The target is Protein NATD1, and the binder is a 112-residue nanobody. The site lies near the target's C-terminus, where helical stretches and loops form a surface of leucines, prolines and a few polar side chains.

Target sequence: MAHSVLDSMDPSSSIRVEHDRKRRQFSVRLNGCHDRAVLLYEYVGKKTVDLQHTEVPDAFRGRGIAKHLAKAAMDFVVEEDLKAHLTCWYIQKYVKENPLPQYLERLQP

Starting nanobody: EVQLVESGGGLVQAGGSLRLSCVASGIDIELDFMAWYRQPPGNERDWVATIIGPYVSYADSVKGRFTVSRDNAKNTLYLQMNSLEPEDTATYYCWDFDNQIWGQGTLVTVSS

Predicted complex (target, then binder):
């Protein structure tokens, strides 16, 4: 097996979310695919972010990738002691389905 | 049209109690993700409490003193505020996450 194929067979089979702080994005890359699923955010205040846009290419759909991106973003908000506007429809949906107190206290309508 | 109208604010002495109402029209709030926020004078809005279906969560600063309830027959969300402190002085807002709207707010002033 080629080295790159073995990398795609990670025993956890978990979706791995990368966080690029300079680009202010979370992303997931599928093995053998150049495209990425992304969630974009911007700082709109000293300790406030706007979770703005989630884009999941068709090839990534049906694998729960948007859910993993939203979780990573909300966990980041909690870990960094931030407040969050939820512009992105999918993140609004994610929080409604996972109404953890640590998420709820940090929402900014 | 969906509307939220808050009422019940006023002047109360520290240690007192007050009940705020949020009357909804154009929607059935029984299952909605709704929240109470407050904005102290000169400050940003702070989260107070959230209700989603039967579940209620509170900010640490109000736990044990504030209670959220819902009267489905009147399509009304309540915030019962007990043991009020001057730090509770704020304009209180009701927010419906599912419909992305809030009301005009109701002012609560707690005097020492």
């Amino acid at each position: 097996m080629a080295h790159s194929v073995l990398d795609s067979m990670d025993p956890s089979s978990s979706i791995r979310v990368e966080h690029d702080r300079k680009r202010r994005q979370f992303s997931v890359r599928l093995n053998g695919c150049h495209d990425r699923a992304v969630l974009l955010y911007e700082y709109v205040g000293k300790k406030t972010v706007d979770l703005q846009h989630t884009e999941v290419p068709d090839a990534f759909r049906g694998r729960g990738i948007a859910k993993h991106l939203a979780k990573a973003a909300m966990d980041f908000v909690v870990e960094e002691d931030l407040k969050a506007h939820l512009t992105c429809w999918y993140i609004q949906k994610y929080v409604k389905e996972n109404p953890l107190p640590q998420y709820l206290e940090r929402l900014q309508p | 049209e969906v509307q939220l109208v808050e009422s019940g604010g006023g002047l109360v002495q520290a240690g007192g109690s007050l009940r705020l109402s949020c009357v909804a029209s154009g929607i059935d709030i029984e299952l909605d993700f709704m929240a109470w926020y407050r904005q102290p004078p000169g400050n940003e809005r702070d989260w107070v409490a959230t209700i989603i279906g039967p579940y209620v969560s509170y900010a640490d600063s109000v736990k044990g003193r504030f209670t959220v309830s819902r009267d489905n027959a009147k399509n009304t969300l309540y915030l019962q505020m007990n043991s009020l402190e001057p730090e509770d002085t704020a304009t209180y807002y009701c927010w419906d996450f599912d419909n992305q709207i809030w009301g005009q707010g109701t002012l609560v002033t707690v005097s020492s």

Residues are numbered sequentially along each chain, with no antibody numbering scheme. Every structure and binding verdict here comes from computation, and none from experiment.

At the outset, the nanobody's Phe33, Trp47 and Thr50 gather around the target's Leu104, while its Tyr37, Trp95 and Trp102 meet the target's Pro109. Tyr37 also hydrogen bonds to the backbone of the target's Leu107. In CDR3, Phe97 rests against the target's Leu86 and Gln92, and Asp98 forms a salt bridge with the target's Lys96. Each mutant is compared with the parent sequence, meaning the best design so far.

## Mutant 1: F33L/F97I/Q100N

Built from the starting design, F33L/F97I/Q100N is predicted to be a far weaker binder. The changes remove the CDR1 ring that lies on the target's Lys96 and Leu104, remove the CDR3 ring on its Leu86 and Gln92, and shorten a glutamine that only brushes its Gln92. No reliable pose emerges, so the loss cannot be traced to particular contacts. The parent sequence stays.

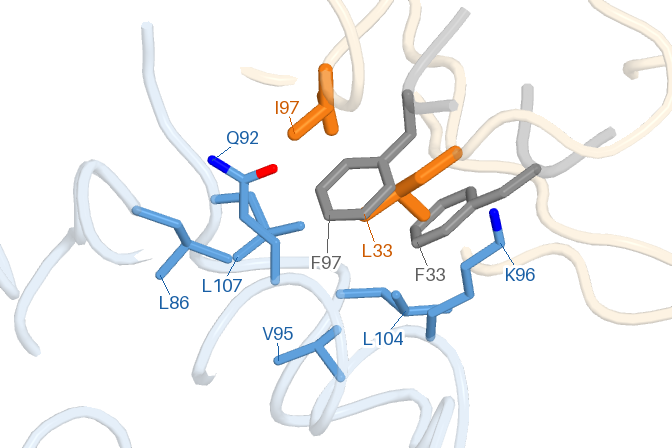
F33L and F97I near the target's Gln92, Lys96 and Leu104, with old side chains in gray, new ones in orange and target residues in blue. Only one of the repeated predictions is pictured each time, with dashes for its possible hydrogen bonds; the text follows the consensus of the predictions, so the two can differ.

## Mutant 2: T50R/S57D/D98Y

T50R/S57D/D98Y is predicted to reduce affinity sharply, and it is dropped. In CDR2, Thr50 sits on the target's Leu104, and Ser57 grazes its Pro101 and Leu104. Charged replacements may suit that greasy patch poorly, while tyrosine at 98 cannot form the salt bridge to the target's Lys96. Without a trustworthy pose, these remain guesses.

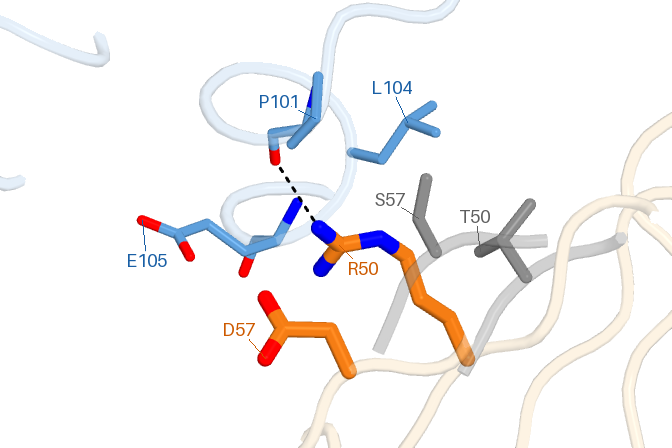
T50R and S57D beside the target's Pro101, Leu104 and Glu105.

## Mutant 3: F97I/Q100N

Predicted binding strength for F97I/Q100N is far below that of the parent sequence, which is retained. Again the complex cannot be modelled with confidence. This is mutant 1 without F33L, so the CDR3 pair is enough to do the damage. Losing the nanobody's Phe97 packing seems a likelier cause than trimming its peripheral Gln100, but the two are not tested separately.

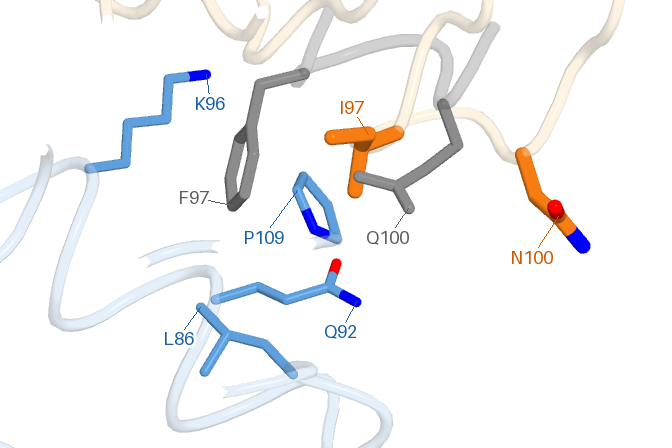
F97I and Q100N with the target's Leu86, Gln92, Lys96 and Pro109.

## Mutant 4: F97Y/D98S

The F97Y/D98S form is expected to grip the target about as tightly as the parent sequence. The pose shifts. The ring at 97 leaves the target's Leu86 and Gln92 for its Leu107, and Ser98 gives up the salt bridge.

The nanobody's Phe33 and Trp47 lose the target's Leu104, but Phe33 picks up Gln92 and Leu107, and the nanobody's Ile52 reaches Val95. Gains and losses appear to cancel, and neither change is kept.

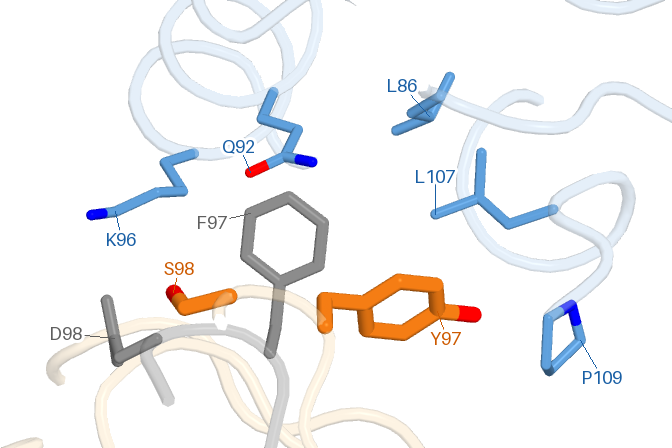
F97Y and D98S near the target's Gln92, Lys96 and Leu107.

## Mutant 5: E30K/F33L

E30K/F33L gives a better binder in the prediction. Position 30 makes no lasting target contact with either charge, and Leu33 touches the target's Lys96 and Leu104 more lightly than phenylalanine does. The nanobody's Trp47 also loses Leu104.

The gains are nearby: the backbone of the nanobody's Leu31 now hydrogen bonds to the target's Lys96, and its Ile52 packs against the same lysine. A smaller residue at 33 may let CDR1 settle closer, though the charge reversal could also contribute. Both changes enter the parent sequence.

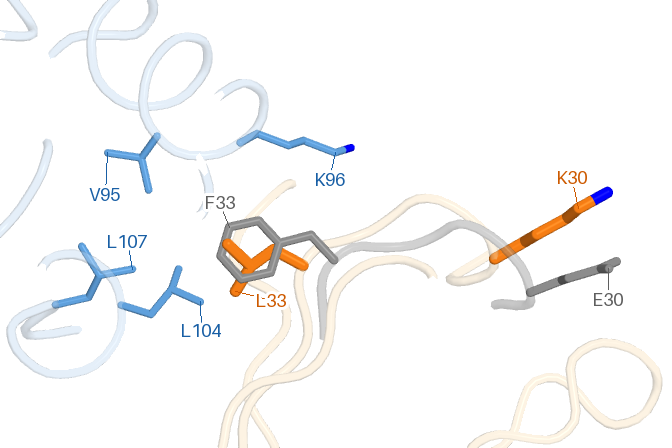
E30K and F33L with the target's Val95, Lys96, Leu104 and Leu107.

## Mutant 6: S57F

Made from the updated parent sequence, S57F is computed to be the stronger binder. Serine at this CDR2 position hardly reaches the target's Pro101 and Leu104, whereas phenylalanine packs against both. This lone change earns the credit, probably by covering nonpolar surface that a small polar side chain leaves exposed. It is carried forward.

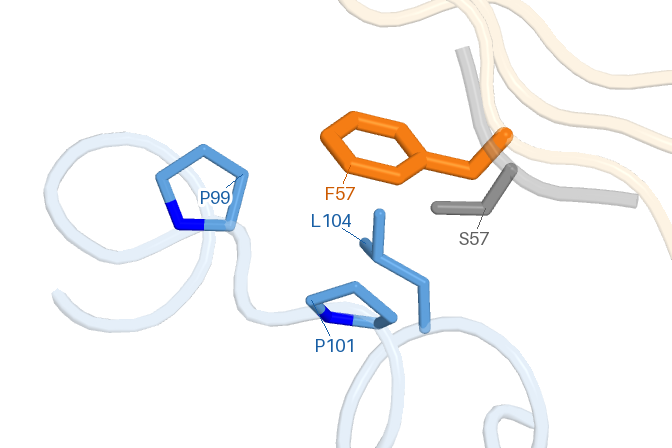
S57F beside the target's Pro99, Pro101 and Leu104.

## Mutant 7: L31F/F57M

L31F/F57M is predicted to lower affinity. Met57 preserves the packing on the target's Pro101 and Leu104 and adds Pro99. In CDR1, however, Phe31 merely skims the target's Lys96, and the backbone hydrogen bond is gone. That bond is the more visible loss, suggesting that a side chain can matter through how it positions the main chain. Neither change survives.

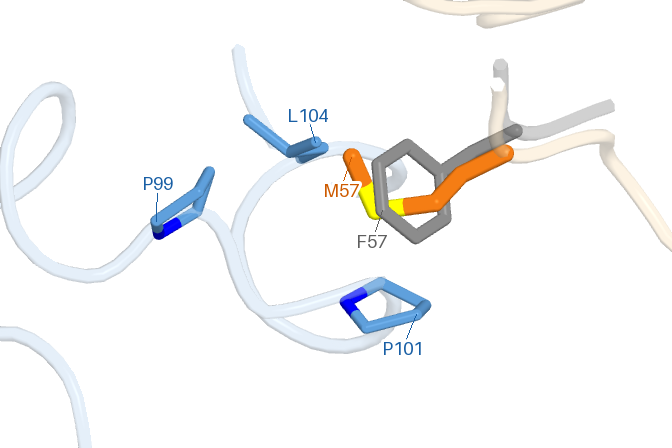
F57M with the target's Pro99, Pro101 and Leu104.

## Mutant 8: L33N/D98Y

Modelled binding for L33N/D98Y is much weaker than for the parent sequence, and no dependable pose is found. Both positions face the target's Lys96. Asparagine replaces a light nonpolar contact with a polar group, and tyrosine removes the charge that pairs with the lysine. Either could be responsible, and both are discarded.

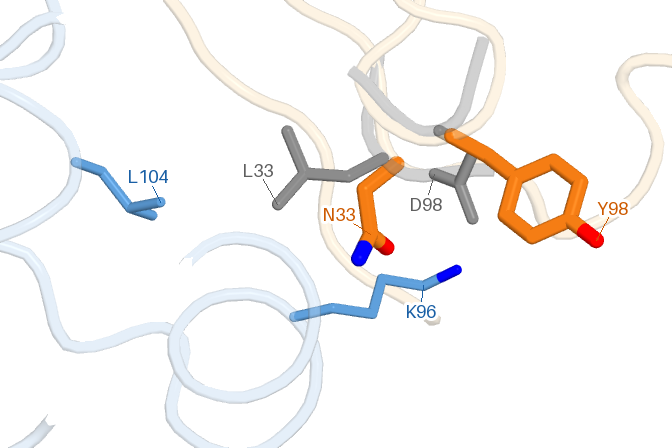
L33N and D98Y near the target's Lys96 and Leu104, with the mutant laid onto the earlier design's pose.

## Mutant 9: F57W/W95I

The F57W/W95I form is predicted to hold the target about as firmly as the parent sequence, which stays in place. Trp57 keeps the target's Leu104 and trades Pro101 for Pro99, also hydrogen bonding to that proline's backbone. In CDR3, Ile95 retains the target's Pro109 but lacks tryptophan's contact with Leu107.

Meanwhile, the nanobody's Phe97 leaves the target's Leu86, Gln92 and Val95 for Pro109. A gain in CDR2 may be offsetting a loss in CDR3.

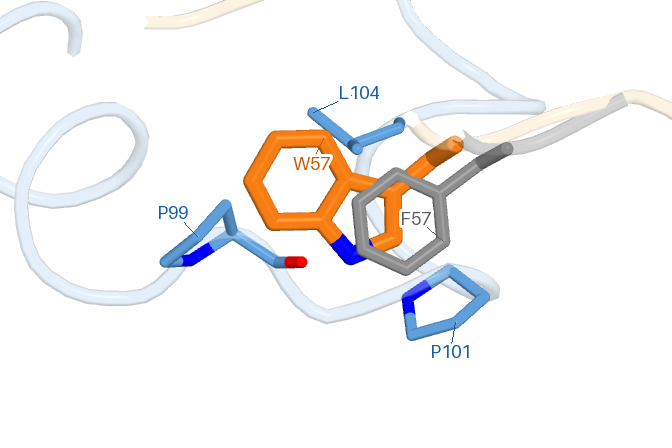
F57W against the target's Pro99, Pro101 and Leu104.

## Mutant 10: F97Y/D98S

F97Y/D98S, now on the parent sequence carrying E30K/F33L/S57F, yields a far worse predicted binder and is rejected. Before the changes, the nanobody's Phe97 contacts the target's Leu86, Gln92, Val95 and Leu107, and its Asp98 holds Lys96. Afterward, there is no credible pose.

The same pair is neutral in mutant 4, where the nanobody's Phe33 finds new contacts. Perhaps Leu33 cannot compensate in that way. A result on one background need not transfer to another.

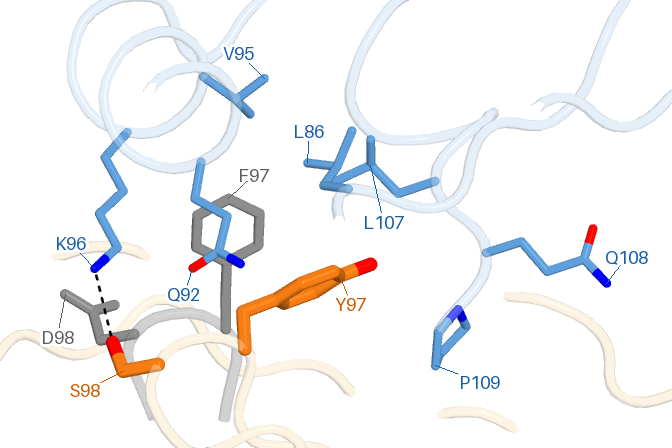
F97Y and D98S among the target's Leu86, Gln92, Val95, Lys96 and Leu107.

## Mutant 11: D32E/V56P

Derived from the same parent sequence, D32E/V56P is the weaker binder by prediction. Glu32 loses aspartate's faint contact with the target's Lys96, and position 56 makes no steady contact before or after.

The larger effects are indirect. The nanobody's Trp47 and Phe57 gain packing on the target's prolines, but its Leu31 and Tyr37 lose their hydrogen bonds, and its Asp98 no longer packs on the target's Lys96. Altered loop shape, perhaps from the rigid proline, could explain this. The changes are left behind.

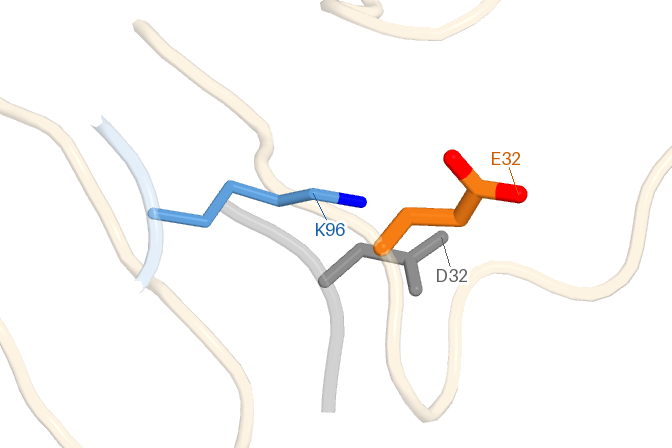
D32E near the target's Lys96.

## Mutant 12: P54D/Y55E/F97L

P54D/Y55E/F97L is computed to enhance affinity. The CDR2 positions 54 and 55 have no steady target contact in either form, and Leu97 keeps only the target's Gln92 from phenylalanine's broad footprint.

The nanobody's Gln100 trades packing on Gln92 for a hydrogen bond to the target's Leu86 backbone. Its Phe57 moves from Pro101 to Pro99, and its Ile52 loses Lys96. These contacts do not clearly explain the gain. All three changes join the parent sequence.

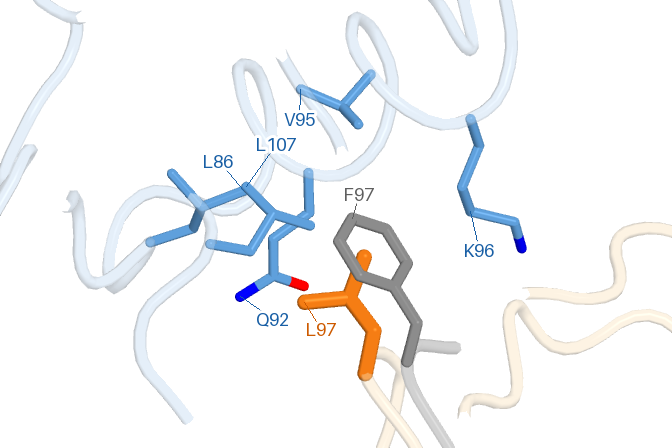
F97L with the target's Leu86, Gln92, Val95 and Leu107.

## Mutant 13: F57V/L97Y

Predicted binding strength for F57V/L97Y is higher than for the parent sequence. Tyr97 leaves the target's Gln92 to lie along Leu107, Gln108 and Pro109, hydrogen bonding to the Leu107 backbone. Tyrosine suits such a loop, offering a flat ring for packing and a hydroxyl for exposed main chain. Val57 gives up the target's Pro99 but covers Pro101, Leu104 and Glu105.

The nanobody's Leu33 and Ile52 also gain packing, apparently helping to outweigh lost contacts from its Trp47, Trp95 and Gln100. Unlike the earlier Tyr97 mutants, this one retains Asp98. Both changes are kept, and the credit belongs to the pair.

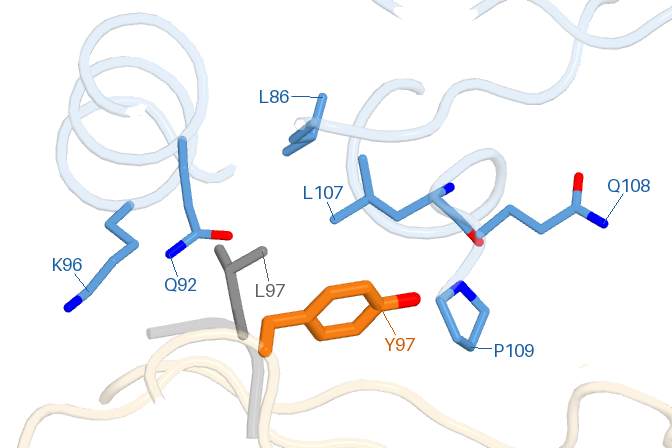
L97Y with the target's Gln92, Leu107, Gln108 and Pro109.

## Mutant 14: T50S/I52N/D98E

The T50S/I52N/D98E form is expected to grip much less tightly, and it is set aside. Ser50 scarcely touches the target's Leu104, and Asn52 loses isoleucine's close packing on Lys96, Pro99 and Leu104. The nanobody's Leu31 hydrogen bond also disappears, along with some packing by its Leu33 and Glu55.

Glu98 maintains the salt bridge, so suspicion falls mainly on the loss of nonpolar bulk in CDR2.

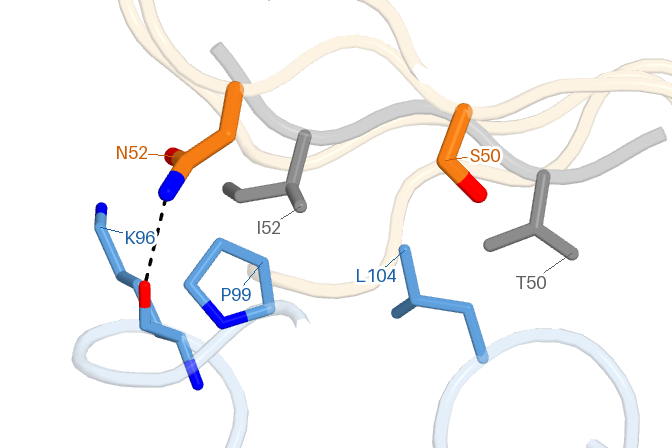
T50S and I52N facing the target's Lys96, Pro99 and Leu104.

## Mutant 15: D32F

D32F makes a worse binder in the model. Aspartate and phenylalanine both only graze the target's Lys96, so the contacts offer no explanation. A negative charge near the lysine may help, or aspartate may support CDR1's shape. The parent sequence keeps Asp32.

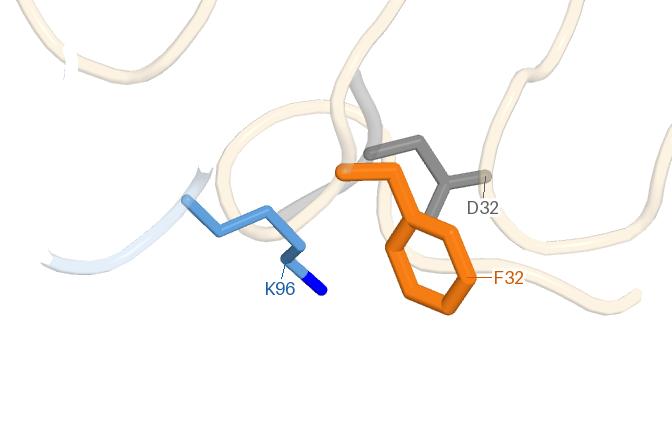
D32F beside the target's Lys96.

## Mutant 16: L33F/I52T/D98P

Built from the parent sequence, L33F/I52T/D98P is predicted to bind more weakly and is not adopted. Phe33 keeps the target's Lys96 and trades Leu107 for Gln92 and Val95. Thr52 loses the target's Pro99 and Leu104, and Pro98 cannot form the salt bridge.

The nanobody's Tyr97 also loses its hydrogen bond. New packing by its Trp47 and Val57 seems too little to compensate, though no single change can be blamed.

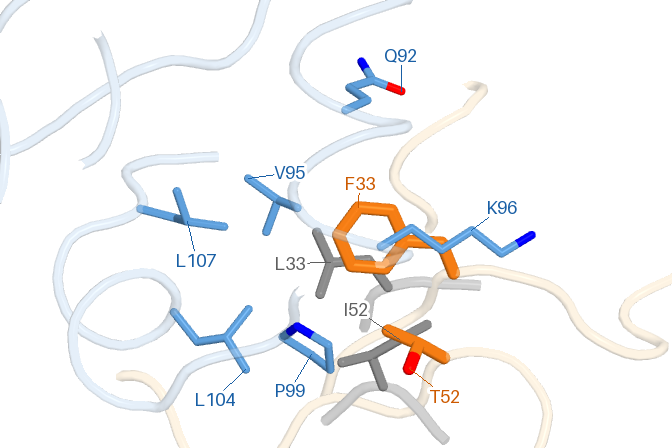
L33F and I52T with the target's Gln92, Val95, Lys96, Pro99, Leu104 and Leu107.

## What this target wants

The best design is mutant 13, which differs from the start by E30K/F33L/P54D/Y55E/S57V/F97Y. It has a confidently modelled interface and is predicted to bind far better than the starting nanobody.

Final nanobody: EVQLVESGGGLVQAGGSLRLSCVASGIDIKLDLMAWYRQPPGNERDWVATIIGDEVVYADSVKGRFTVSRDNAKNTLYLQMNSLEPEDTATYYCWDYDNQIWGQGTLVTVSS

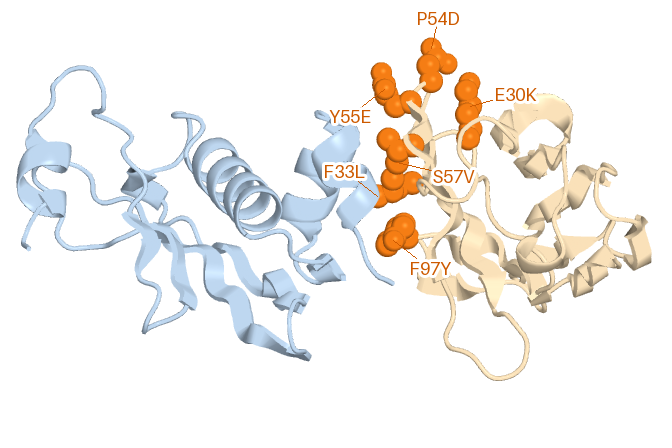
The whole final complex, with the target in pale blue, the nanobody in pale orange and the side chains that differ from the start as orange spheres.

Around the target's Lys96, the predictions favor a salt bridge from Asp98, a backbone hydrogen bond from Leu31, packing from Leu33 and an aspartate at 32. No mutant that replaces the nanobody's Asp98 improves, although each also carries other changes.

Over the target's Pro99, Pro101 and Leu104, they favor nonpolar packing from CDR2: the methyl-bearing Thr50, the branched Ile52 and a hydrophobic residue at 57, where phenylalanine and valine both appear in improved designs. The nanobody's Glu55 and Trp47 line the edges, at the target's Pro99 and Glu105 respectively.

Along the target's Leu107 to Pro109, they favor aromatic side chains. The nanobody's Tyr37 and Tyr97 hydrogen bond to the Leu107 backbone and join its Trp95 and Trp102 around Pro109.

The predictions argue against smaller, more polar residues at the nanobody's 50 and 52, charges over the target's Leu104 patch, bulky rings at the nanobody's 31 and 32, and changes that disturb the hydrogen bonds at either end of the site. Most of these preferences come from combined changes, so they are best applied with the neighboring residues in mind.